Scientist: The target is a bacterial DUF5615 domain-containing protein: MKLLLDTCVWGGTRTPLVAAGYDVVWAGDWEADPGDEQILAMAYSESRILVTLDKDFGELAIVRGFPHCGIVRLVNLSSRQQASICLAVLKRYGEELQAGAIVTTELNRVRIRPAEEEPFN

The starting binder is a nanobody: QVQLQESGGGLVQAGESLRLSCAASGGTSSISIMGWFRQAPGKEREFVASISVSRGRAYAMDFVKGRFTISRDNSKNTLYLQMNSLKPEDTAVYYCAAWVLLRVGTSSTYKSYWGQGTQVTVSS

This is the structural model for those sequences.
């Protein structure tokens, strides 16, 4: 399972994800600051689940109809919580995410928007 | 070192078409993604479209969707942008870009390469 971690995700989140066998790319390592649209386009092009803290990716996917290969949004989590909660979400909802679901998670709450069945217009 | 050279720009009337080309050379087997950007005078460079080299999966931004088509000829290492129904607001320098996936320790990163740009001018 392939992941792209957004710039704002704590870089240490890579360690437990790589140890669990995920293919991880972190945008925080990139030479230039990519815009959200470029990050999402690159995640889609390479079949990566996008992990982010930012609600703007939900707007791109839901309102503007940008294609994607699944999104995990981490909300109100400390740096270390981002790692542990992200890993738990991927283990439990990996199939839904690979089908294009959007999972928003806080410490005590998970919301899932299933993949759309209709092509976007 | 990946080297990119754009061509096919020019002056056209609104409603006409252009096809941009981007020839890639040097280290081209390592390219993961290619794409097009544009920059109008006085504006920031903006993303237009991208395509995965291995998967052929393409995406174009909503402001050009249905008018612009990105494609690639693998045998020639050449990226294309077919631009139809051109409008004056499409006037810009168009840049080709390529991304190479590099392993860095236990994770990966992308290194970007850019062409010099080709001018597209759409007159009303």
């Amino acid at each position: 399972m392939k992941l792209l971690l957004d710039t704002c995700v704590w870089g240490g989140t890579r360690t437990p994800l790589v140890a669990a066998g995920y293919d991880v790319v972190w945008a925080g390592d990139w030479e230039a600051d990519p815009g959200d649209e470029q990050i999402l386009a690159m995640a889609y092009s390479e079949s990566r689940i996008l992990v982010t803290l930012d609600k703007d990716f939900g707007e791109l996917a839901i309102v503007r109809g940008f294609p994607h290969c699944g999104i995990v949004r981490l909300v109100n989590l400390s740096s270390r919580q981002q790692a542990s909660i992200c890993l738990a979400v991927l283990k439990r909802y990996g199939e839904e995410l690979q089908a294009g679901a959007i999972v928003t998670t806080e410490l005590n709450r998970v919301r899932i928007r299933p993949a759309e069945e209709e092509p976007f217009n | 070192q990946v080297q990119l050279q754009e061509s096919g720009g020019g002056l056209v009337q609104a409603g006409e078409s252009l096809r941009l080309s981007c020839a890639a050379s040097g280290g081209t087997s390592s390219i993961s993604i290619m794409g097009w950007f544009r920059q109008a005078p006085g504006k920031e460079r903006e993303f237009v479209a991208s395509i995965s080299v291995s998967r052929g999966r393409a995406y174009a931004m909503d402001f050009v969707k249905g008018r612009f088509t990105i494609s690639r000829d693998n045998s020639k290492n050449t990226l294309y942008l077919q631009m139809n129904s051109l409008k004056p607001e499409d006037t810009a320098v168009y840049y080709c870009a390529a991304w190479v996936l590099l392993r860095v320790g236990t994770s990966s990163t992308y290194k970007s390469y850019w062409g010099q740009g080709t001018q597209v001018t759409v007159s009303s």

How does it sit?

Colleague: Every structure and binding effect here is a computed prediction, not a measurement. Numbering runs sequentially along each chain, with no antibody scheme. The binder's I33 in CDR1, F37 and F47 in the framework, and W99 in CDR3 lie against a target helix carrying Q38, A41 and M42. CDR2 meets the target's Y44 through S47, along with F66 and P67. In CDR3, Y110 rests on the target's V25, W30 and M42. The binder's D62 and K111 form salt bridges with the target's R64 and E31, respectively.

Scientist: In the first round, does S50G strengthen binding to the target?

Colleague: No, predicted binding gets far weaker. The binder's S50, in CDR2, only grazes the target's A41 and S45, yet with glycine no reliable pose emerges. Such light contacts don't explain the loss; the added flexibility may unsettle CDR2.

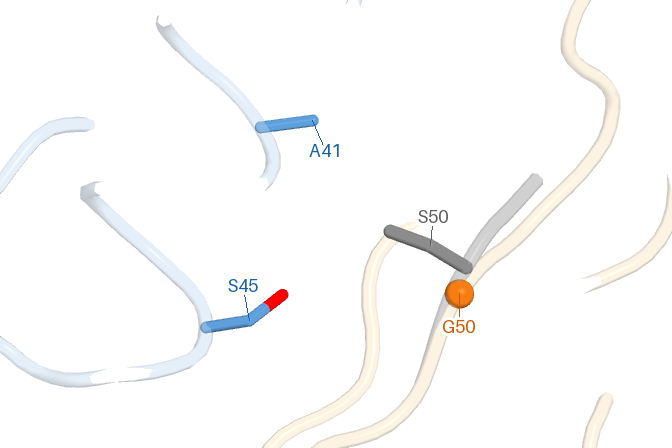
S50G near the target's A41 and S45, with the old side chain in gray, the new one in orange and target residues in blue. Each close-up shows one of several predicted models, with close polar atoms joined by dashes; the text counts only contacts that most of the models share.

Scientist: Tell me what S52N does to affinity.

Colleague: It lowers predicted affinity sharply. The binder's S52, also in CDR2, sits against the target's S45 and hydrogen bonds to its backbone and to E46. Asparagine can hydrogen bond too, but leaves the placement uncertain, perhaps because it is larger.

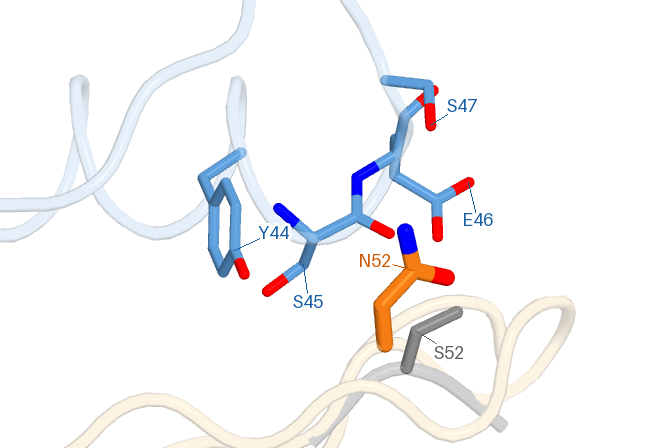
S52N laid onto the earlier pose, beside the target's Y44, S45, E46 and S47.

Scientist: Does the S52L variant bind more tightly than the running best?

Colleague: No, far less tightly in the prediction, with no dependable pose. Leucine cannot make serine's side-chain hydrogen bonds. Since a polar and a nonpolar replacement both fare badly, I suspect there is little room here.

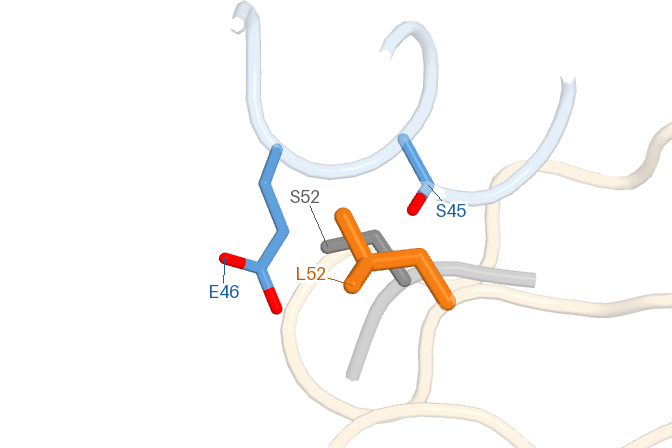
S52L beside the target's S45 and E46.

Scientist: If the running best acquires L101E, which way would binding move?

Colleague: Steeply downward, by the prediction. The binder's L101, in CDR3, brushes the target's V25 and R48. Glutamate might seem a partner for that arginine, but no convincing complex forms. A charge beside the valine could be costly, or leucine may support the loop.

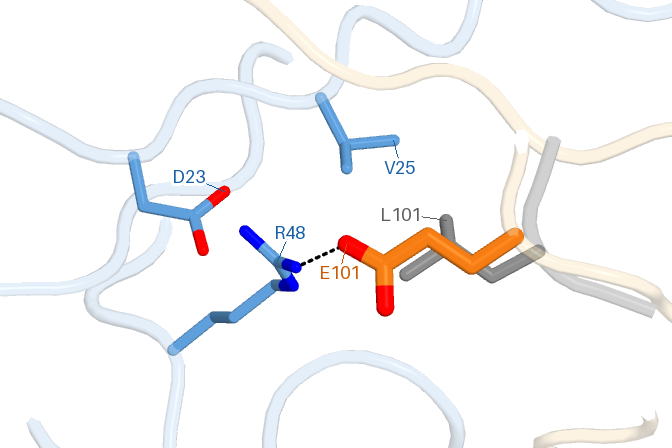
L101E near the target's D23, V25 and R48.

Scientist: Does W99F strengthen binding?

Colleague: No, computed binding gets weaker. The binder's W99 lies against the target's M42, and with phenylalanine the pose becomes doubtful. Methionine pairs well with aromatic faces, and the smaller ring probably covers it less fully.

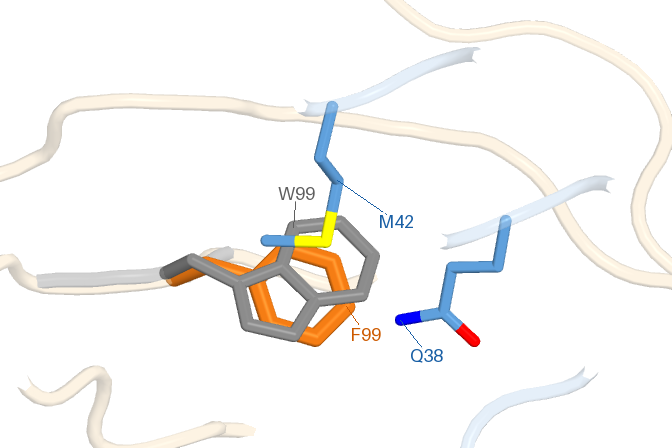
W99F laid onto the earlier pose, near the target's Q38 and M42.

Scientist: What does S108A do to affinity?

Colleague: It leaves predicted affinity about unchanged. The binder's S108, in CDR3, makes a backbone-to-backbone hydrogen bond with the target's V24. Alanine only skims V24, V25, W26 and D29, so neither that bond nor the hydroxyl seems essential. The starting design remains the running best.

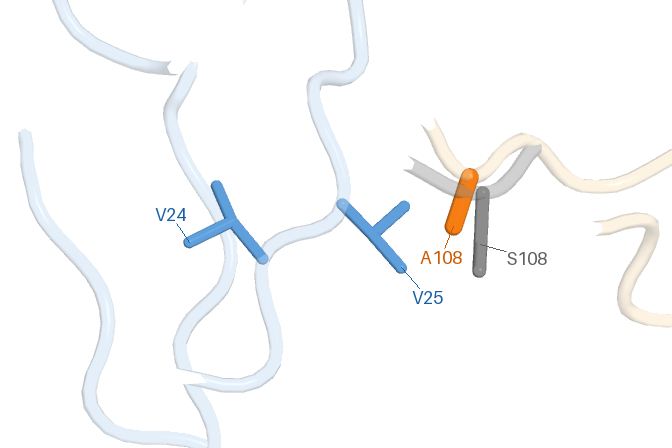
S108A beside the target's V24 and V25.

Scientist: Does the S52G variant bind more tightly than the running best?

Colleague: Yes, it is predicted to bind more tightly, and it becomes the running best. Glycine gives up serine's hydrogen bonds and hardly meets the target's S45. The binder's I33 now reaches S45, and its Y110 hydrogen bonds to E46. The binder's R55 is no longer near the target's like-charged K2, though it loses its bond to S47, and R57 loses one to the backbone of Y44. Removing the side chain may let the neighbors settle better, which fits the results with larger residues.

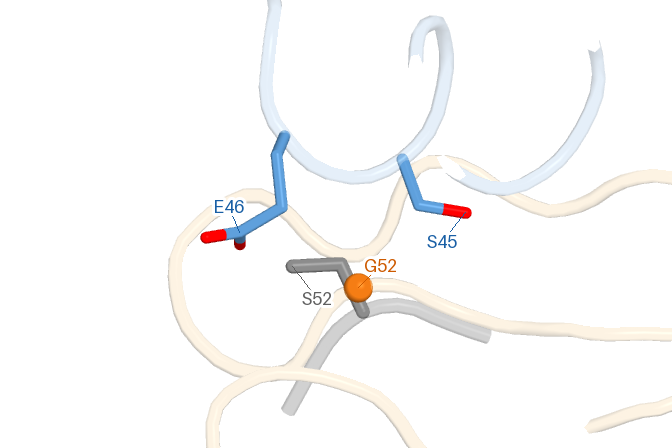
S52G beside the target's S45 and E46.

Scientist: Suppose the running best acquires S112T. Which way does binding move?

Colleague: Probably nowhere; the prediction stays flat. Neither residue at this CDR3 position keeps a lasting contact with the target. A salt bridge appears between the binder's R103 and the target's D23 without evident benefit, and the substitution isn't kept.

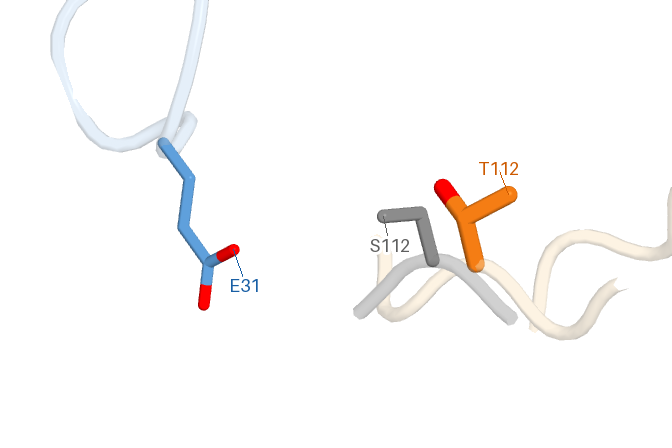
S112T with the target's E31.

Scientist: Does Y110R strengthen binding?

Colleague: No, modelled binding gets much weaker. The binder's Y110 nestles against the target's V25, W30 and M42 while hydrogen bonding to E46 and R48. Arginine yields no trustworthy pose, plausibly because it puts a positive charge on a hydrophobic patch next to R48.

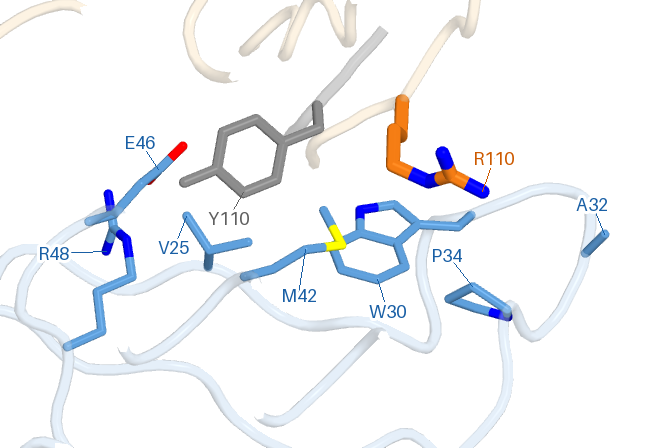
Y110R among the target's V25, W30, A32, P34, M42, E46 and R48.

Scientist: Tell me what Y110E does to affinity.

Colleague: It greatly lowers expected affinity, again with no settled pose. Glutamate could complement the target's R48, but would lie near E46 and offers no ring. With both charges faring badly, the site appears to suit tyrosine's combination of a nonpolar face and a neutral polar tip.

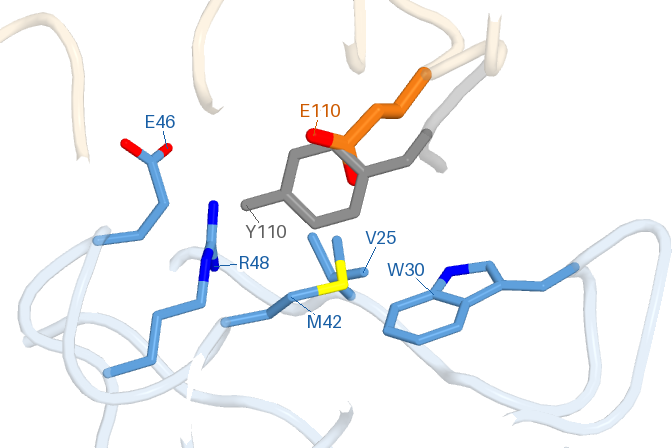
Y110E laid onto the earlier pose, among the target's V25, W30, M42, E46 and R48.

Scientist: Does the R57Y variant bind more tightly than the running best?

Colleague: No, the prediction has it binding far less tightly. The binder's R57, in CDR2, lies along the target's Y44 and hydrogen bonds to S47. Tyrosine leaves the complex poorly defined; a rigid ring may be unable to do both jobs as a long, flexible chain can.

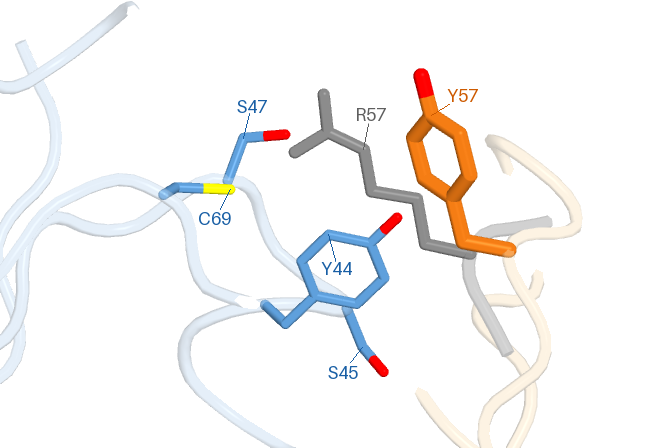
R57Y near the target's Y44, S45, S47 and C69.

Scientist: And if the running best acquires W99I?

Colleague: Predicted binding falls a long way, and no credible pose replaces the one with tryptophan on the target's M42. Isoleucine is hydrophobic, but small and branched. Together with phenylalanine, it suggests that this position needs a broad aromatic surface.

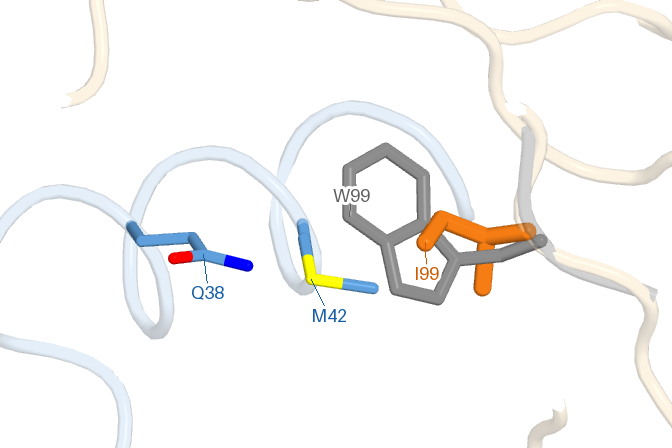
W99I laid onto the earlier pose, near the target's Q38 and M42.

Scientist: Does S107Y strengthen binding?

Colleague: Yes, it strengthens predicted binding and joins S52G in the running best. Serine at this CDR3 position touches only the target's R14. Tyrosine keeps that contact, reaches V18 and hydrogen bonds to T15, while the binder's T109 gains a bond to D29. That apparently outweighs what the binder loses: the S50 bond to the target's S45, the M61 contact with F66, and the S108 backbone bond to V24.

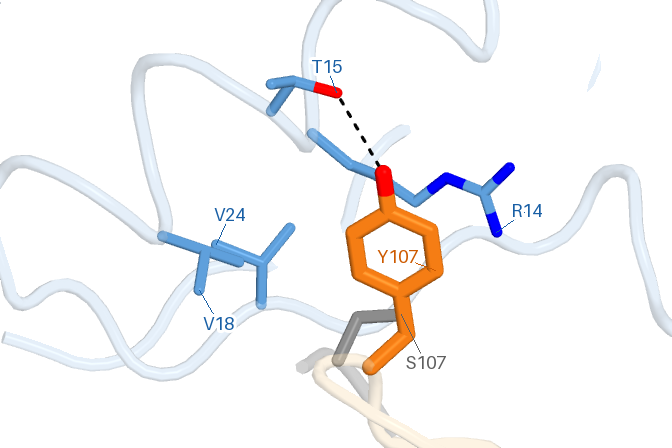
S107Y with the target's R14, T15, V18 and V24.

Scientist: What does R57E do to affinity?

Colleague: It lowers computed affinity. Glutamate still lies against the target's Y44 and even hydrogen bonds to it, but arginine's bond to S47 is gone. The binder's M61 regains the target's F66, while I33 loses S45. As with tyrosine, the likely shortfall is arginine's ability to span Y44 and S47.

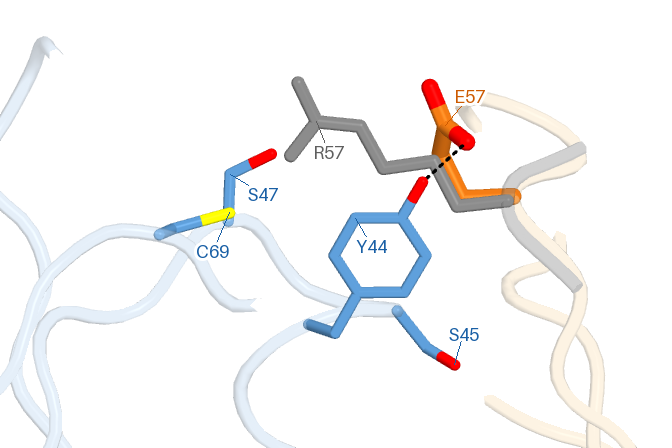
R57E near the target's Y44, S45, S47 and C69.

Scientist: Does the S50E variant bind more tightly than the running best?

Colleague: No, much less tightly as modelled. Serine sits lightly by the target's A41 and S45, whereas glutamate contacts R64 and forms a salt bridge with it in a shifted pose. The binder's D62 loses its own bridge to R64, I33 loses S45, and Y107 loses its bond to T15. The new charge pair seems to cost the wider fit. Taken with glycine, this suggests that position 50 needs a side chain, but a small one.

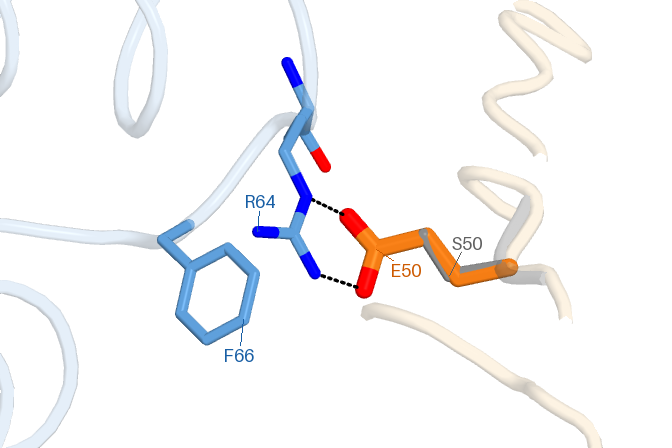
S50E with the target's R64 and F66, the old binder laid onto the new pose.

Scientist: If the running best now acquires G52S, which way would binding move?

Colleague: Downward, the prediction says. Serine recovers its contact with the target's S45 and its hydrogen bonds to that backbone and E46. The binder's R57 also picks up S45 and M61 picks up F66, but I33 loses S45. So glycine is still preferred with Y107 present, and extra hydrogen bonds need not mean a better fit.

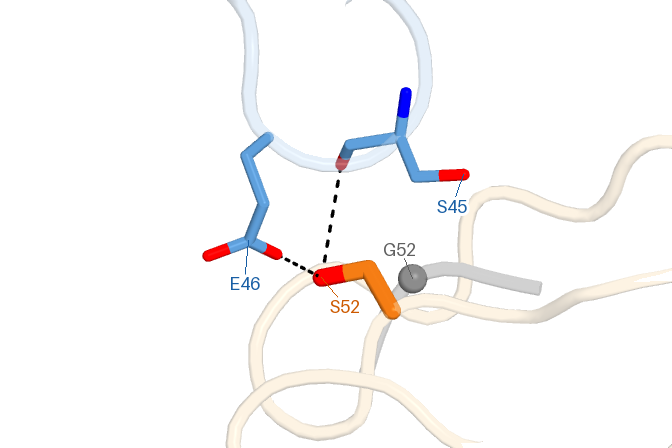
G52S beside the target's S45 and E46.

Scientist: Does S108G strengthen binding?

Colleague: No, predicted binding weakens. Serine by now only brushes the target's D23 through W26 and D29. Glycine restores the backbone bond to V24, and the binder's R103 gains a salt bridge with D23, so the contacts don't explain the decline. Since alanine was tolerated earlier, glycine may make the loop too flexible.

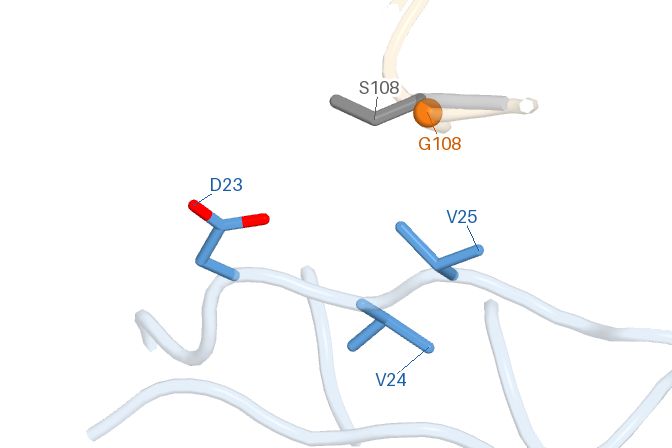
S108G beside the target's D23, V24 and V25.

Scientist: Tell me what Y59F does to affinity.

Colleague: It raises predicted affinity and is carried forward. The binder's Y59, in CDR2, rests on the target's F66 and P67. Phenylalanine keeps both and adds L40, A41 and Y44, while the binder's S50 regains its hydrogen bond to S45. Without the hydroxyl, the ring can probably sit deeper in this largely nonpolar pocket.

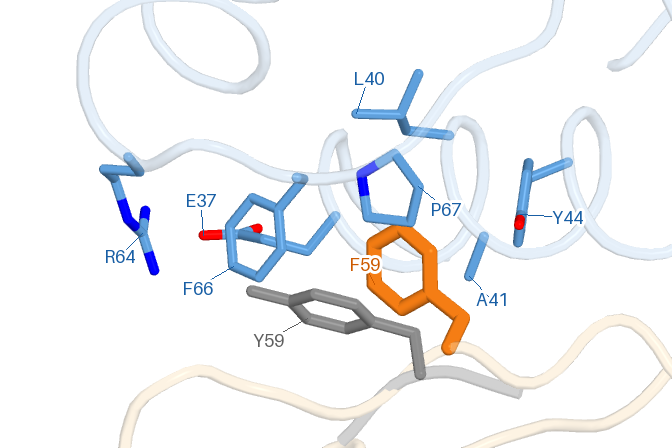
Y59F among the target's E37, L40, A41, Y44, R64, F66 and P67.

Scientist: Which design is best overall?

Colleague: The one carrying S52G/Y59F/S107Y, which has a confidently modelled interface and is predicted to bind far better than the start. Its sequence is: QVQLQESGGGLVQAGESLRLSCAASGGTSSISIMGWFRQAPGKEREFVASIGVSRGRAFAMDFVKGRFTISRDNSKNTLYLQMNSLKPEDTAVYYCAAWVLLRVGTYSTYKSYWGQGTQVTVSS

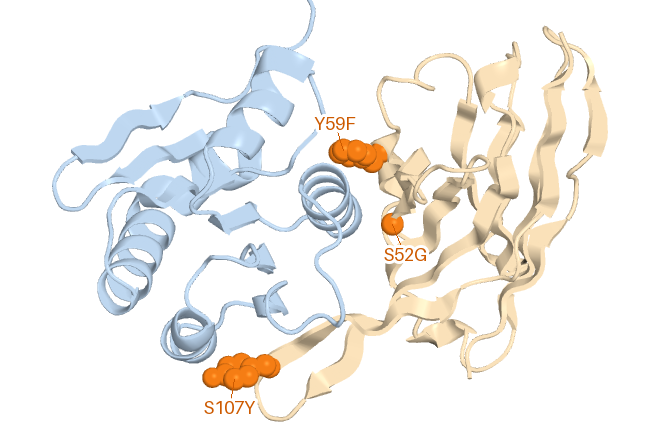
The whole final complex, with the target in pale blue, the binder in pale orange and the side chains that differ from the start as orange spheres.

Scientist: So what does this target want from a binder?

Colleague: The predictions favor aromatic side chains at four binder positions: tryptophan at 99 over the target's M42; tyrosine at 110 on V25, W30 and M42, bonding to E46 and R48; phenylalanine at 59 among L40, A41, Y44, F66 and P67; and tyrosine at 107 reaching R14, T15 and V18.

Beside the target's S45, they favor small binder residues, serine at 50 and glycine at 52. They also prefer arginine at 57, spanning the target's Y44 and S47, and leucine over glutamate at 101. The binder's I33, F37, F47, M61, D62 and T109 complete the interface, though none was varied.

They argue against bulk at 52, a smaller residue at 99, either charge at 110, glutamate at 50, tyrosine or glutamate at 57, and glycine at 50 or 108. Alanine at 108 and threonine at 112 make little predicted difference. A new hydrogen bond or salt bridge is no reason by itself to expect tighter binding.